# Mutating a minibinder against a Rhodoferax antitoxin protein

The target is the antitoxin Xre/MbcA/ParS-like toxin-binding domain-containing protein from Rhodoferax ferrireducens.

Target sequence: MNSPKGTASPHDAAFDTLLAIAHQMLQDNADAQAMDFDVVTWLTTWIEQPLPALGGVTPASLMVTQAGVELVSDVLKSMASGAYR

Starting binder: PGLFELFKELDEKESKRLVALAIASLSFLLALVKSSKGKKYRRKYLRLVRRNQRNYRSAVYKHITDEEEREEILEALDKDFNELIDYIEALD

Computed backbone of the complex, before any changes:
């Protein structure tokens, strides 16, 4: 069982991509106050929520393809900046 | 009426997408505000929420060409963002 570290599956790699985006969001907008925000827990829950921005599907359902990860990434980036694309 | 009610009425694809993203942004901002206990970060939260409101208002003017639809979206956007601002201002 004990590979040196867990091997990143495609879904784990997708989650890490989104997590990096979420961290950047907090750095850009809420540097000091982000210390209390558990972004990992929030993101874990968020990817299971049906989103109107995705036509009612969950981010997790899209995170199985590169195109799906890009769609979810765009939603996440838009949330942070208020910049509609 | 708020953004979620308006979203259900809208048919135009770009308007629906813009409103859906505003809903997502408000949900995230509320989660952020609720995660921090109390008024320690009130000013920072207000700046962040107001900046997001300003940015979405700008996006409405830039991307929504129908005047009547634009006013409907702005009204719903301001209603929901102002409610979050009121919530933050009421924090103890």
């Amino acid at each position: 069982m004990n590979s040196p570290k867990g091997t990143a599956s495609p879904h784990d790699a997708a989650f890490d991509t989104l997590l990096a985006i979420a961290h950047q969001m907090l750095q850009d907008n809420a540097d000091a106050q982000a210390m209390d925000f558990d972004v990992v827990t929030w993101l874990t829950t968020w990817i299971e929520q049906p989103l109107p921005a995705l036509g009612g599907v969950t981010p997790a359902s899209l995170m199985v393809t590169q195109a799906g990860v890009e769609l979810v990434s765009d939603v996440l980036k838009s949330m942070a900046s208020g910049a509609y694309r | 009426p708020g953004l979620f009610e308006l979203f259900k009425e809208l048919d135009e694809k770009e308007s629906k997408r813009l409103v859906a993203l505003a809903i997502a942004s408000l949900s995230f901002l509320l989660a952020l505000v609720k995660s921090s206990k109390g008024k320690k970060y009130r000013r920072k939260y207000l700046r962040l929420v107001r900046r997001n409101q300003r940015n979405y208002r700008s996006a409405v003017y830039k991307h929504i060409t129908d005047e009547e639809e634009r006013e409907e979206i702005l009204e719903a956007l301001d209603k929901d963002f102002n409610e979050l601002i009121d919530y933050i201002e009421a924090l103890d």

All structures and binding effects here are model predictions, so experiments might show something different.

1. The starting binder is our first working design. Its E14 and R17 touch target Y84, R17 hydrogen-bonds to target R85, and N55 to target S81. Are E14A, R17E and N55I together likely to reinforce the interaction? Prediction: No, likely severely undermined. No reliable bound arrangement emerges, perhaps because several polar contacts are disturbed at once.

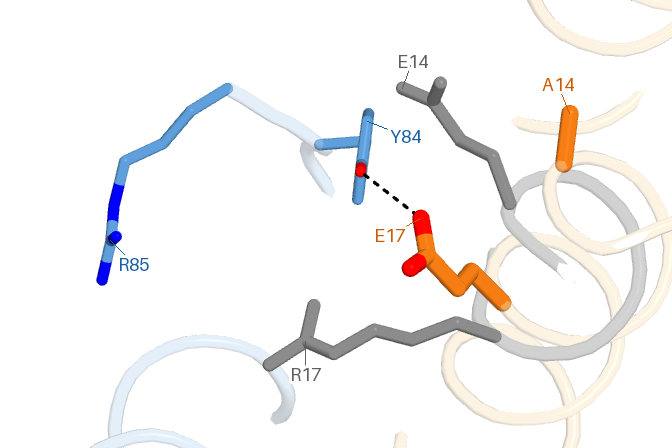
R17E and E14A near target Y84 and R85, with old side chains gray, new ones orange and target residues blue. Each close-up shows one of several predicted models, with close polar atoms joined by dashes; only those that persist from model to model count as bonds in the text.

2. Binder F28 nestles among target M25, F37, W42 and M79, while binder A31 grazes that patch. With F28T and A31V, would the complex be more or less stable? Prediction: Far less stable. The mutant has no dependable placement. Threonine probably cannot cover this hydrophobic surface as a ring does, though valine may share the blame.

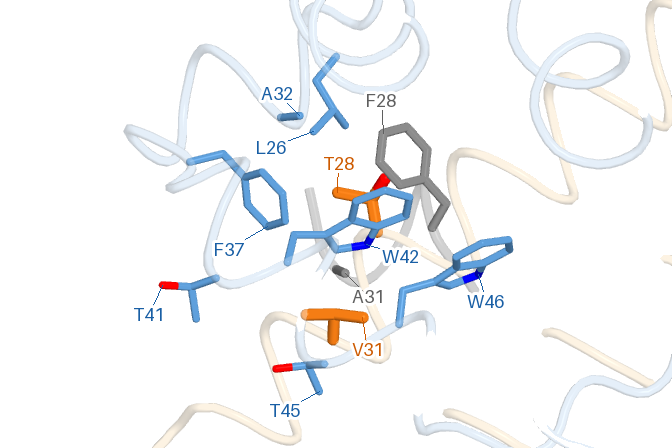
F28T and A31V near target L26, F37 and W42.

3. Binder R17 contacts target Y84 and R85, and binder A31 lies near target F37. Is the R17V, A31V mutant worse at binding than the working design? Prediction: Yes, much worse. Again no clear complex forms. A31V is common to this mutant and the previous one, but neither isolates its effect.

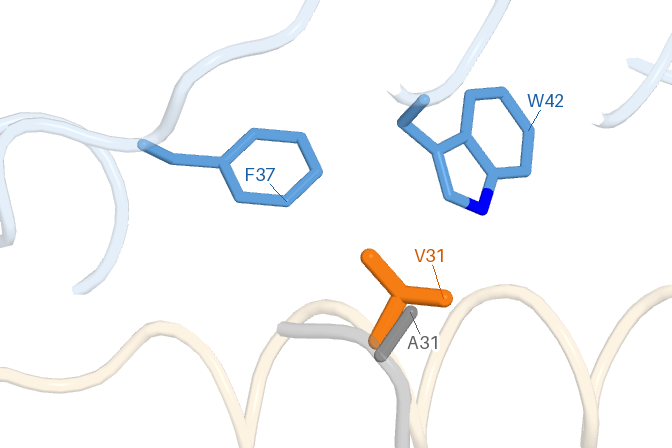
A31V beside target F37 and W42.

4. Binder A20 rests on target P52 and A53, while binder Y41 skims target D36. Where do A20G and Y41I belong: stronger binder, weaker binder or no change? Prediction: A much stronger binder, and both mutations are kept. G20 hardly meets the target, I41 reaches target Q33, and binder E14 and R17 gain hydrogen bonds to target Y84. Smaller side chains may let the helices settle better, although either mutation could be responsible.

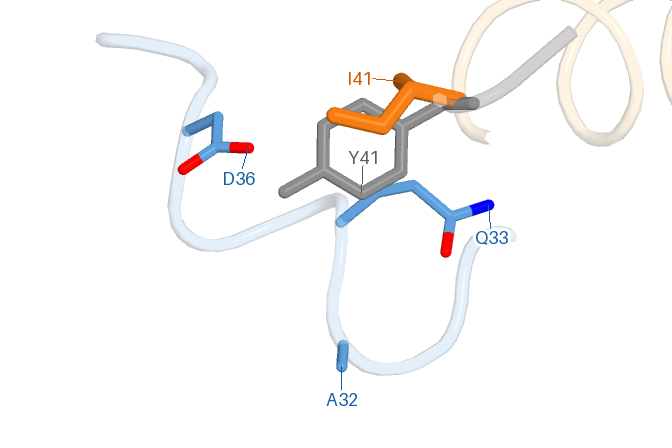
Y41I near target A32, Q33 and D36.

5. Binder A24 sits against target M79, and binder R47 has no lasting partner. Would the A24M, R47H mutant be preferred for engaging the target? Prediction: No, the working design binds far better. The mutant's placement is uncertain; a long methionine may crowd the space around position 24.

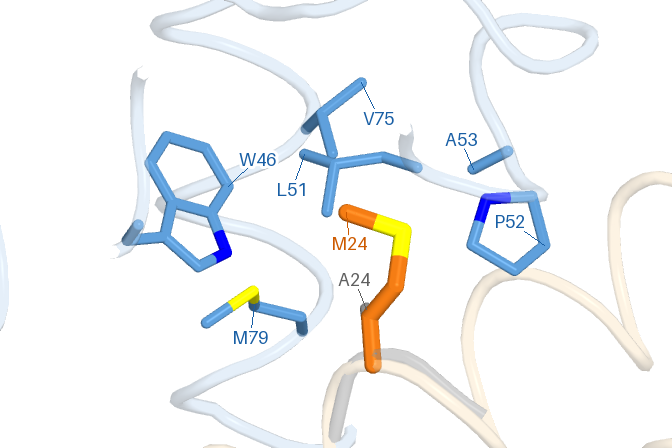
A24M among target L51, P52, A53 and M79.

6. Binder R17 hydrogen-bonds to target Y84, and binder I23 touches target P52. Would R17L with I23V raise or lower binding? Prediction: Lower it sharply, most likely. V23 keeps its contact, but the binder shifts, bringing L17 against target L54 and L62. Binder E14 and L18 lose interactions with target Y84, suggesting that arginine helps hold the helix in register.

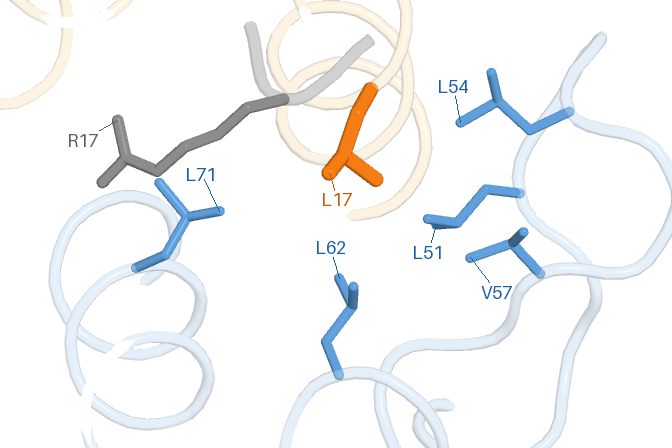
R17L near target L54 and L62, with the two binders superimposed.

7. Binder A24 touches target M79, while S36, in a binder loop, has no regular contact. Are A24D and S36A likely to reinforce the interaction? Prediction: Yes, likely reinforced, so both join the working design. D24 retains target M79, adds target L51 and P52, and hydrogen-bonds to the backbone of target A53. A short carboxylate suits an exposed backbone amide, making D24 the likelier contributor, since A36 remains unengaged.

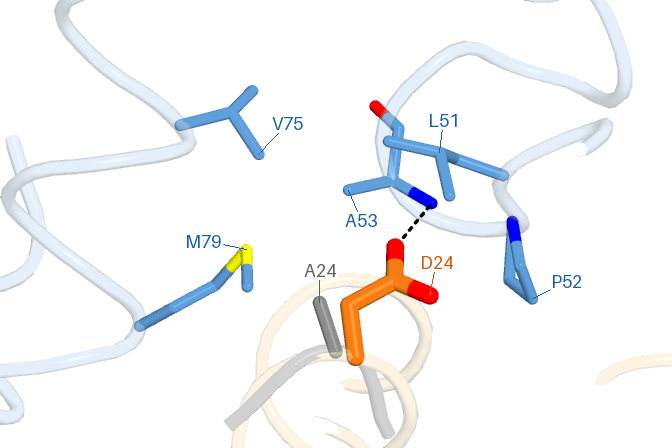
A24D beside target L51, P52, A53 and M79.

8. Binder L32 lies against target L26 and F37, and binder N55 hydrogen-bonds to the backbone of target S81. Would L32Q and N55T make the complex more or less stable? Prediction: Less stable. Q32 adds a hydrogen bond to target N29, but T55 loses the backbone bond, and binder K44 loses its salt bridge to target D31. The losses apparently outweigh the gain.

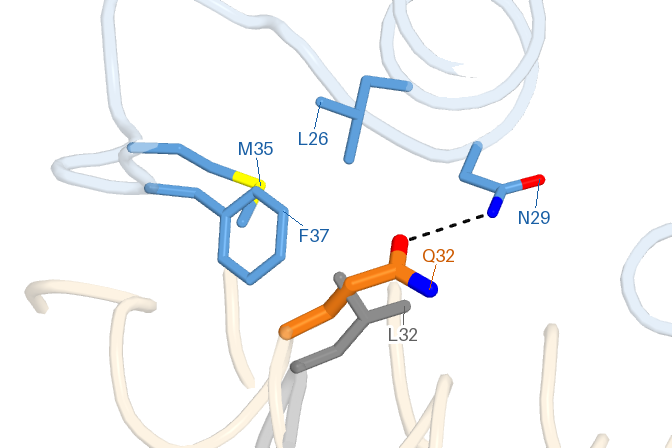
L32Q among target L26, N29, M35 and F37.

9. Binder F28 touches target W42, M79 and A80; binder I41 and Y56 meet target Q33 and S78, respectively. Is the F28W, I41A, Y56F mutant worse at binding than the working design? Prediction: No, it is about equivalent. W28 also reaches target M25, L26 and F37, while A41 disengages and F56 loses tyrosine's hydrogen bonds. Gains and losses may cancel.

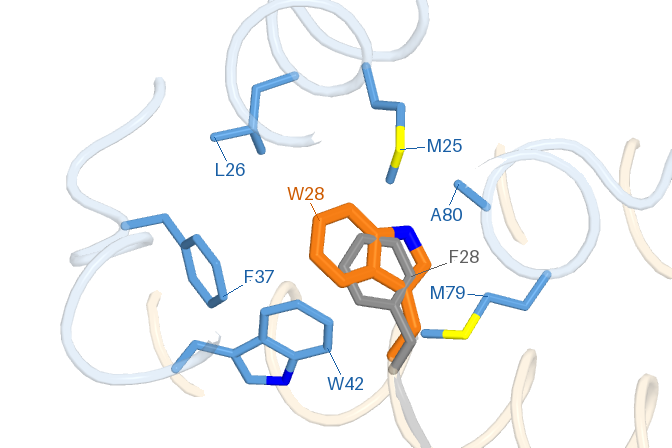
F28W among target M25, L26, F37, W42 and M79.

10. Binder S25 hydrogen-bonds to the backbone of target M79, whereas binder A76 has no persistent contact. Do S25N and A76E give a stronger binder, a weaker binder or no change? Prediction: A much weaker binder. N25 keeps the bond and E76 stays unengaged, but binder D24 loses target P52, and binder R51 loses contacts with target A80 and S81. Asparagine may nudge the helices, though the contacts hardly explain so large a drop.

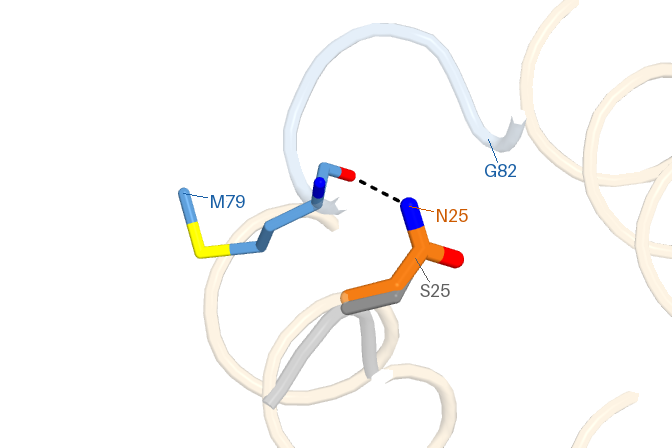
S25N beside target M79 and G82.

11. Binder R17 hydrogen-bonds to target Y84, and binder A31 touches target F37. Would the R17W, A31R mutant be preferred? Prediction: No, the working design binds far better. R31 adds target W42, while W17 still touches target Y84 but bonds to the backbone of target A53 instead. Binder E14 also stops leaning on that tyrosine, so a disturbed network there is a plausible cause.

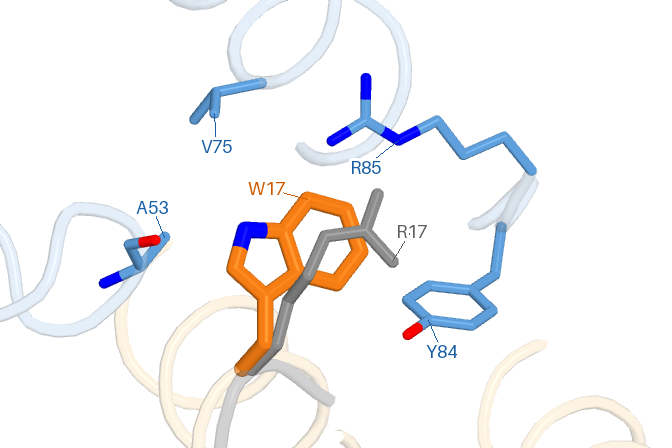
R17W near target A53, Y84 and R85.

12. Binder Y56 hydrogen-bonds to the side chain and backbone of target S78. Would Y56F alone raise or lower binding? Prediction: Neither; binding likely stays about the same. Those bonds vanish, but the ring still covers target G82, so the hydroxyl appears dispensable. The working design keeps Y56.

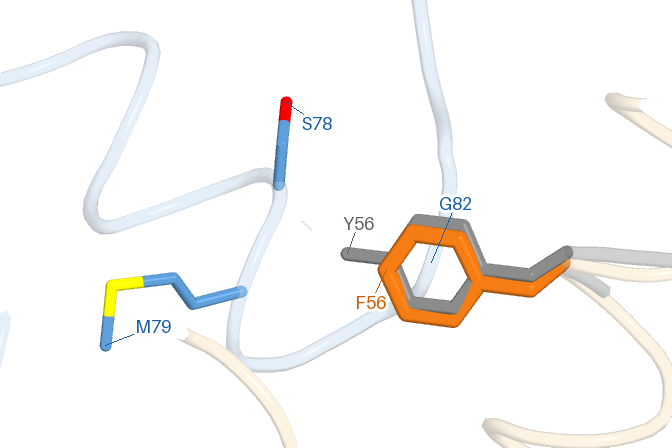
Y56F beside target S78, M79 and G82.

13. Binder F28 and L32 cover the hydrophobic patch around target F37 and W42, and binder Y45 touches target A34. With F28V, L32Y and Y45S, is the complex more or less stable? Prediction: Far less stable. No convincing docking results. Valine may leave a hollow where the ring was, but the three effects cannot be separated.

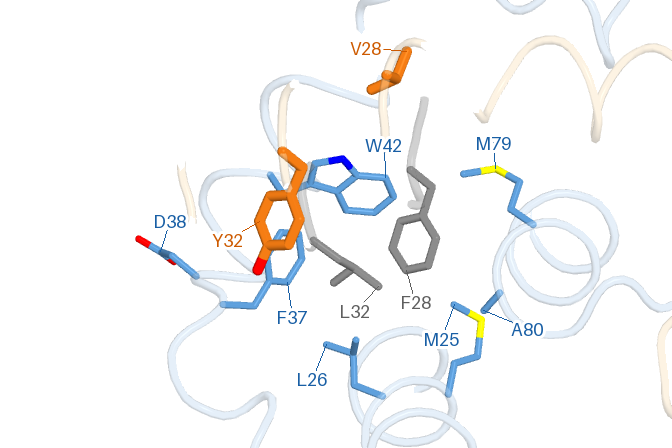
F28V and L32Y overlaid on the working design's pose, near target L26, F37, W42 and M79.

14. Binder D24 contacts target L51, P52, A53 and M79. Is the D24T mutant worse at binding than the working design? Prediction: Yes, it is worse. T24 preserves the hydrogen bond to target A53 but leaves target P52, and binder L21 loses target V75 and Y84. Aspartate's shape or charge seems to matter beyond that one bond.

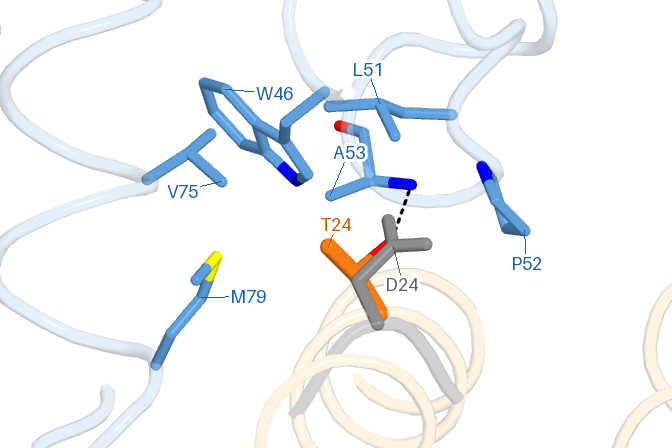
D24T among target L51, P52, A53 and M79.

15. Binder D24 bonds to the backbone of target A53, and binder F28 meets target W42. Which bin fits D24F with F28I: stronger, weaker or unchanged binding? Prediction: Much weaker. The binder finds no trustworthy position. Phenylalanine cannot supply aspartate's hydrogen bond and may be too bulky, while isoleucine lacks a broad aromatic face.

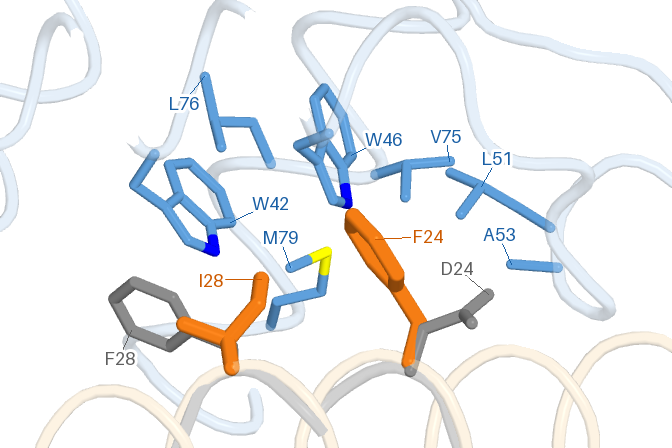
D24F and F28I overlaid on the working design's pose, near target W42, L51, A53 and M79.

16. Binder D24 holds the target loop at A53, while binder L32 touches target L26 and F37. Would the D24S, L32Y mutant be preferred? Prediction: No, the working design binds much better. No firm pose is available to inspect. Serine may be too short, or tyrosine too large.

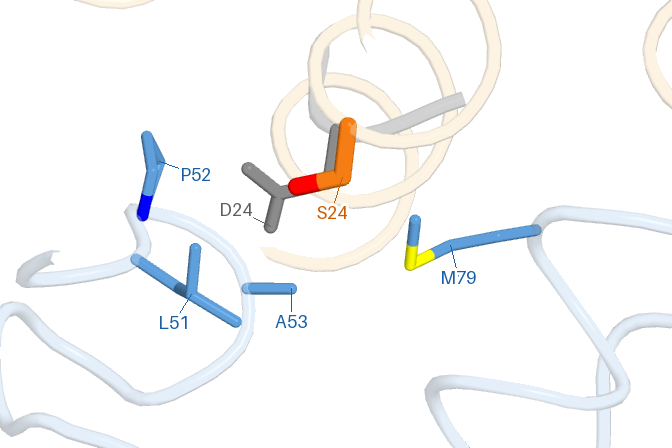
D24S near target L51, P52, A53 and M79.

17. Binder F28 touches target W42, M79 and A80; binder A31 and Y45 touch target F37 and A34, respectively. Would F28W, A31K and Y45I raise or lower binding? Prediction: Raise it, most likely, and all three are carried forward. W28 adds target M25 and F37, K31 lies along target F37 and W42, and I45 only brushes target M35. The indole and lysine's hydrocarbon stem plausibly cover the patch more fully, though no single mutation can claim the gain.

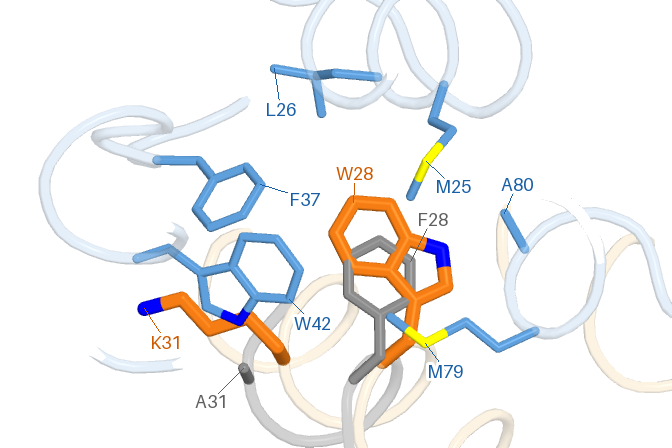
F28W and A31K near target M25, F37, W42 and M79.

18. Binder L48 leans on target N29. Is L48A likely to reinforce the interaction? Prediction: Yes, likely reinforced, and the mutation is kept. A48 still touches target N29, which now hydrogen-bonds to binder W28, and that tryptophan also reaches target L26. Trimming leucine probably makes room for these neighbors to fit together.

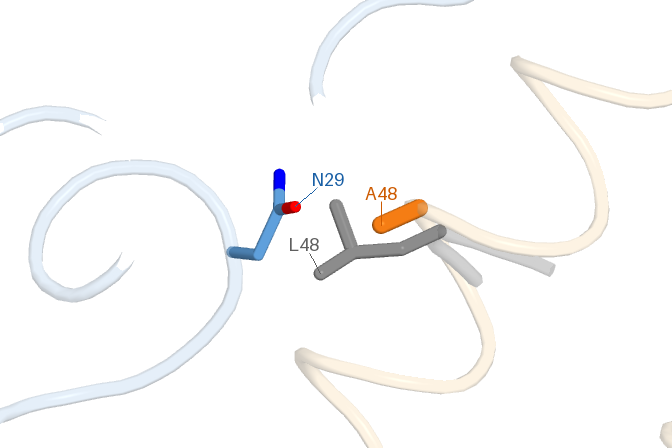
L48A beside target N29.

The best design overall carries A20G, A24D, F28W, A31K, S36A, Y41I, Y45I and L48A. It is predicted to bind far better than the starting binder, with a confidently modelled interface.

Final binder: PGLFELFKELDEKESKRLVGLAIDSLSWLLKLVKSAKGKKIRRKILRAVRRNQRNYRSAVYKHITDEEEREEILEALDKDFNELIDYIEALD

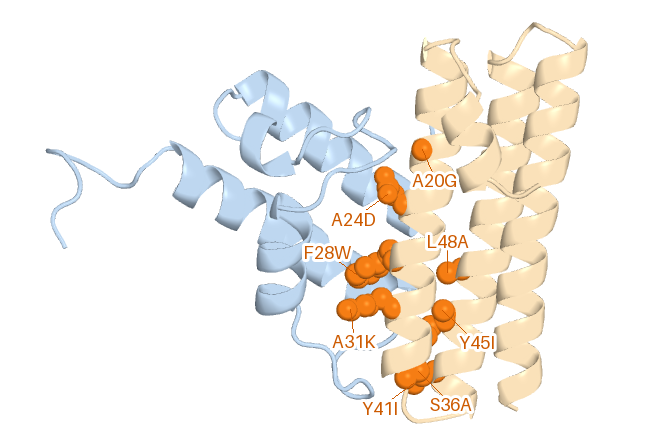
The final complex, with the target pale blue, the binder pale orange and the side chains that differ from the start as orange spheres.

What does this target want from a binder? The predictions favor a large aromatic at binder position 28, against target M25, L26, F37, W42 and M79. The best combination has tryptophan there, flanked by K31 and L32, with a small alanine at 48. Along the same helix, they favor aspartate at 24 for the backbone of target A53, serine at 25 for that of target M79, and E14 and R17 around target Y84. On the next helix, binder N55 bonds to the backbone of target S81, while either tyrosine or phenylalanine serves at 56.

The predictions disfavor threonine at binder position 24. With less certainty, because those mutations come in combinations, they also argue against replacing R17 or N55, enlarging S25, putting serine or bulky hydrophobic residues at 24, shrinking 28 to a branched side chain, or exchanging L32 for glutamine or tyrosine.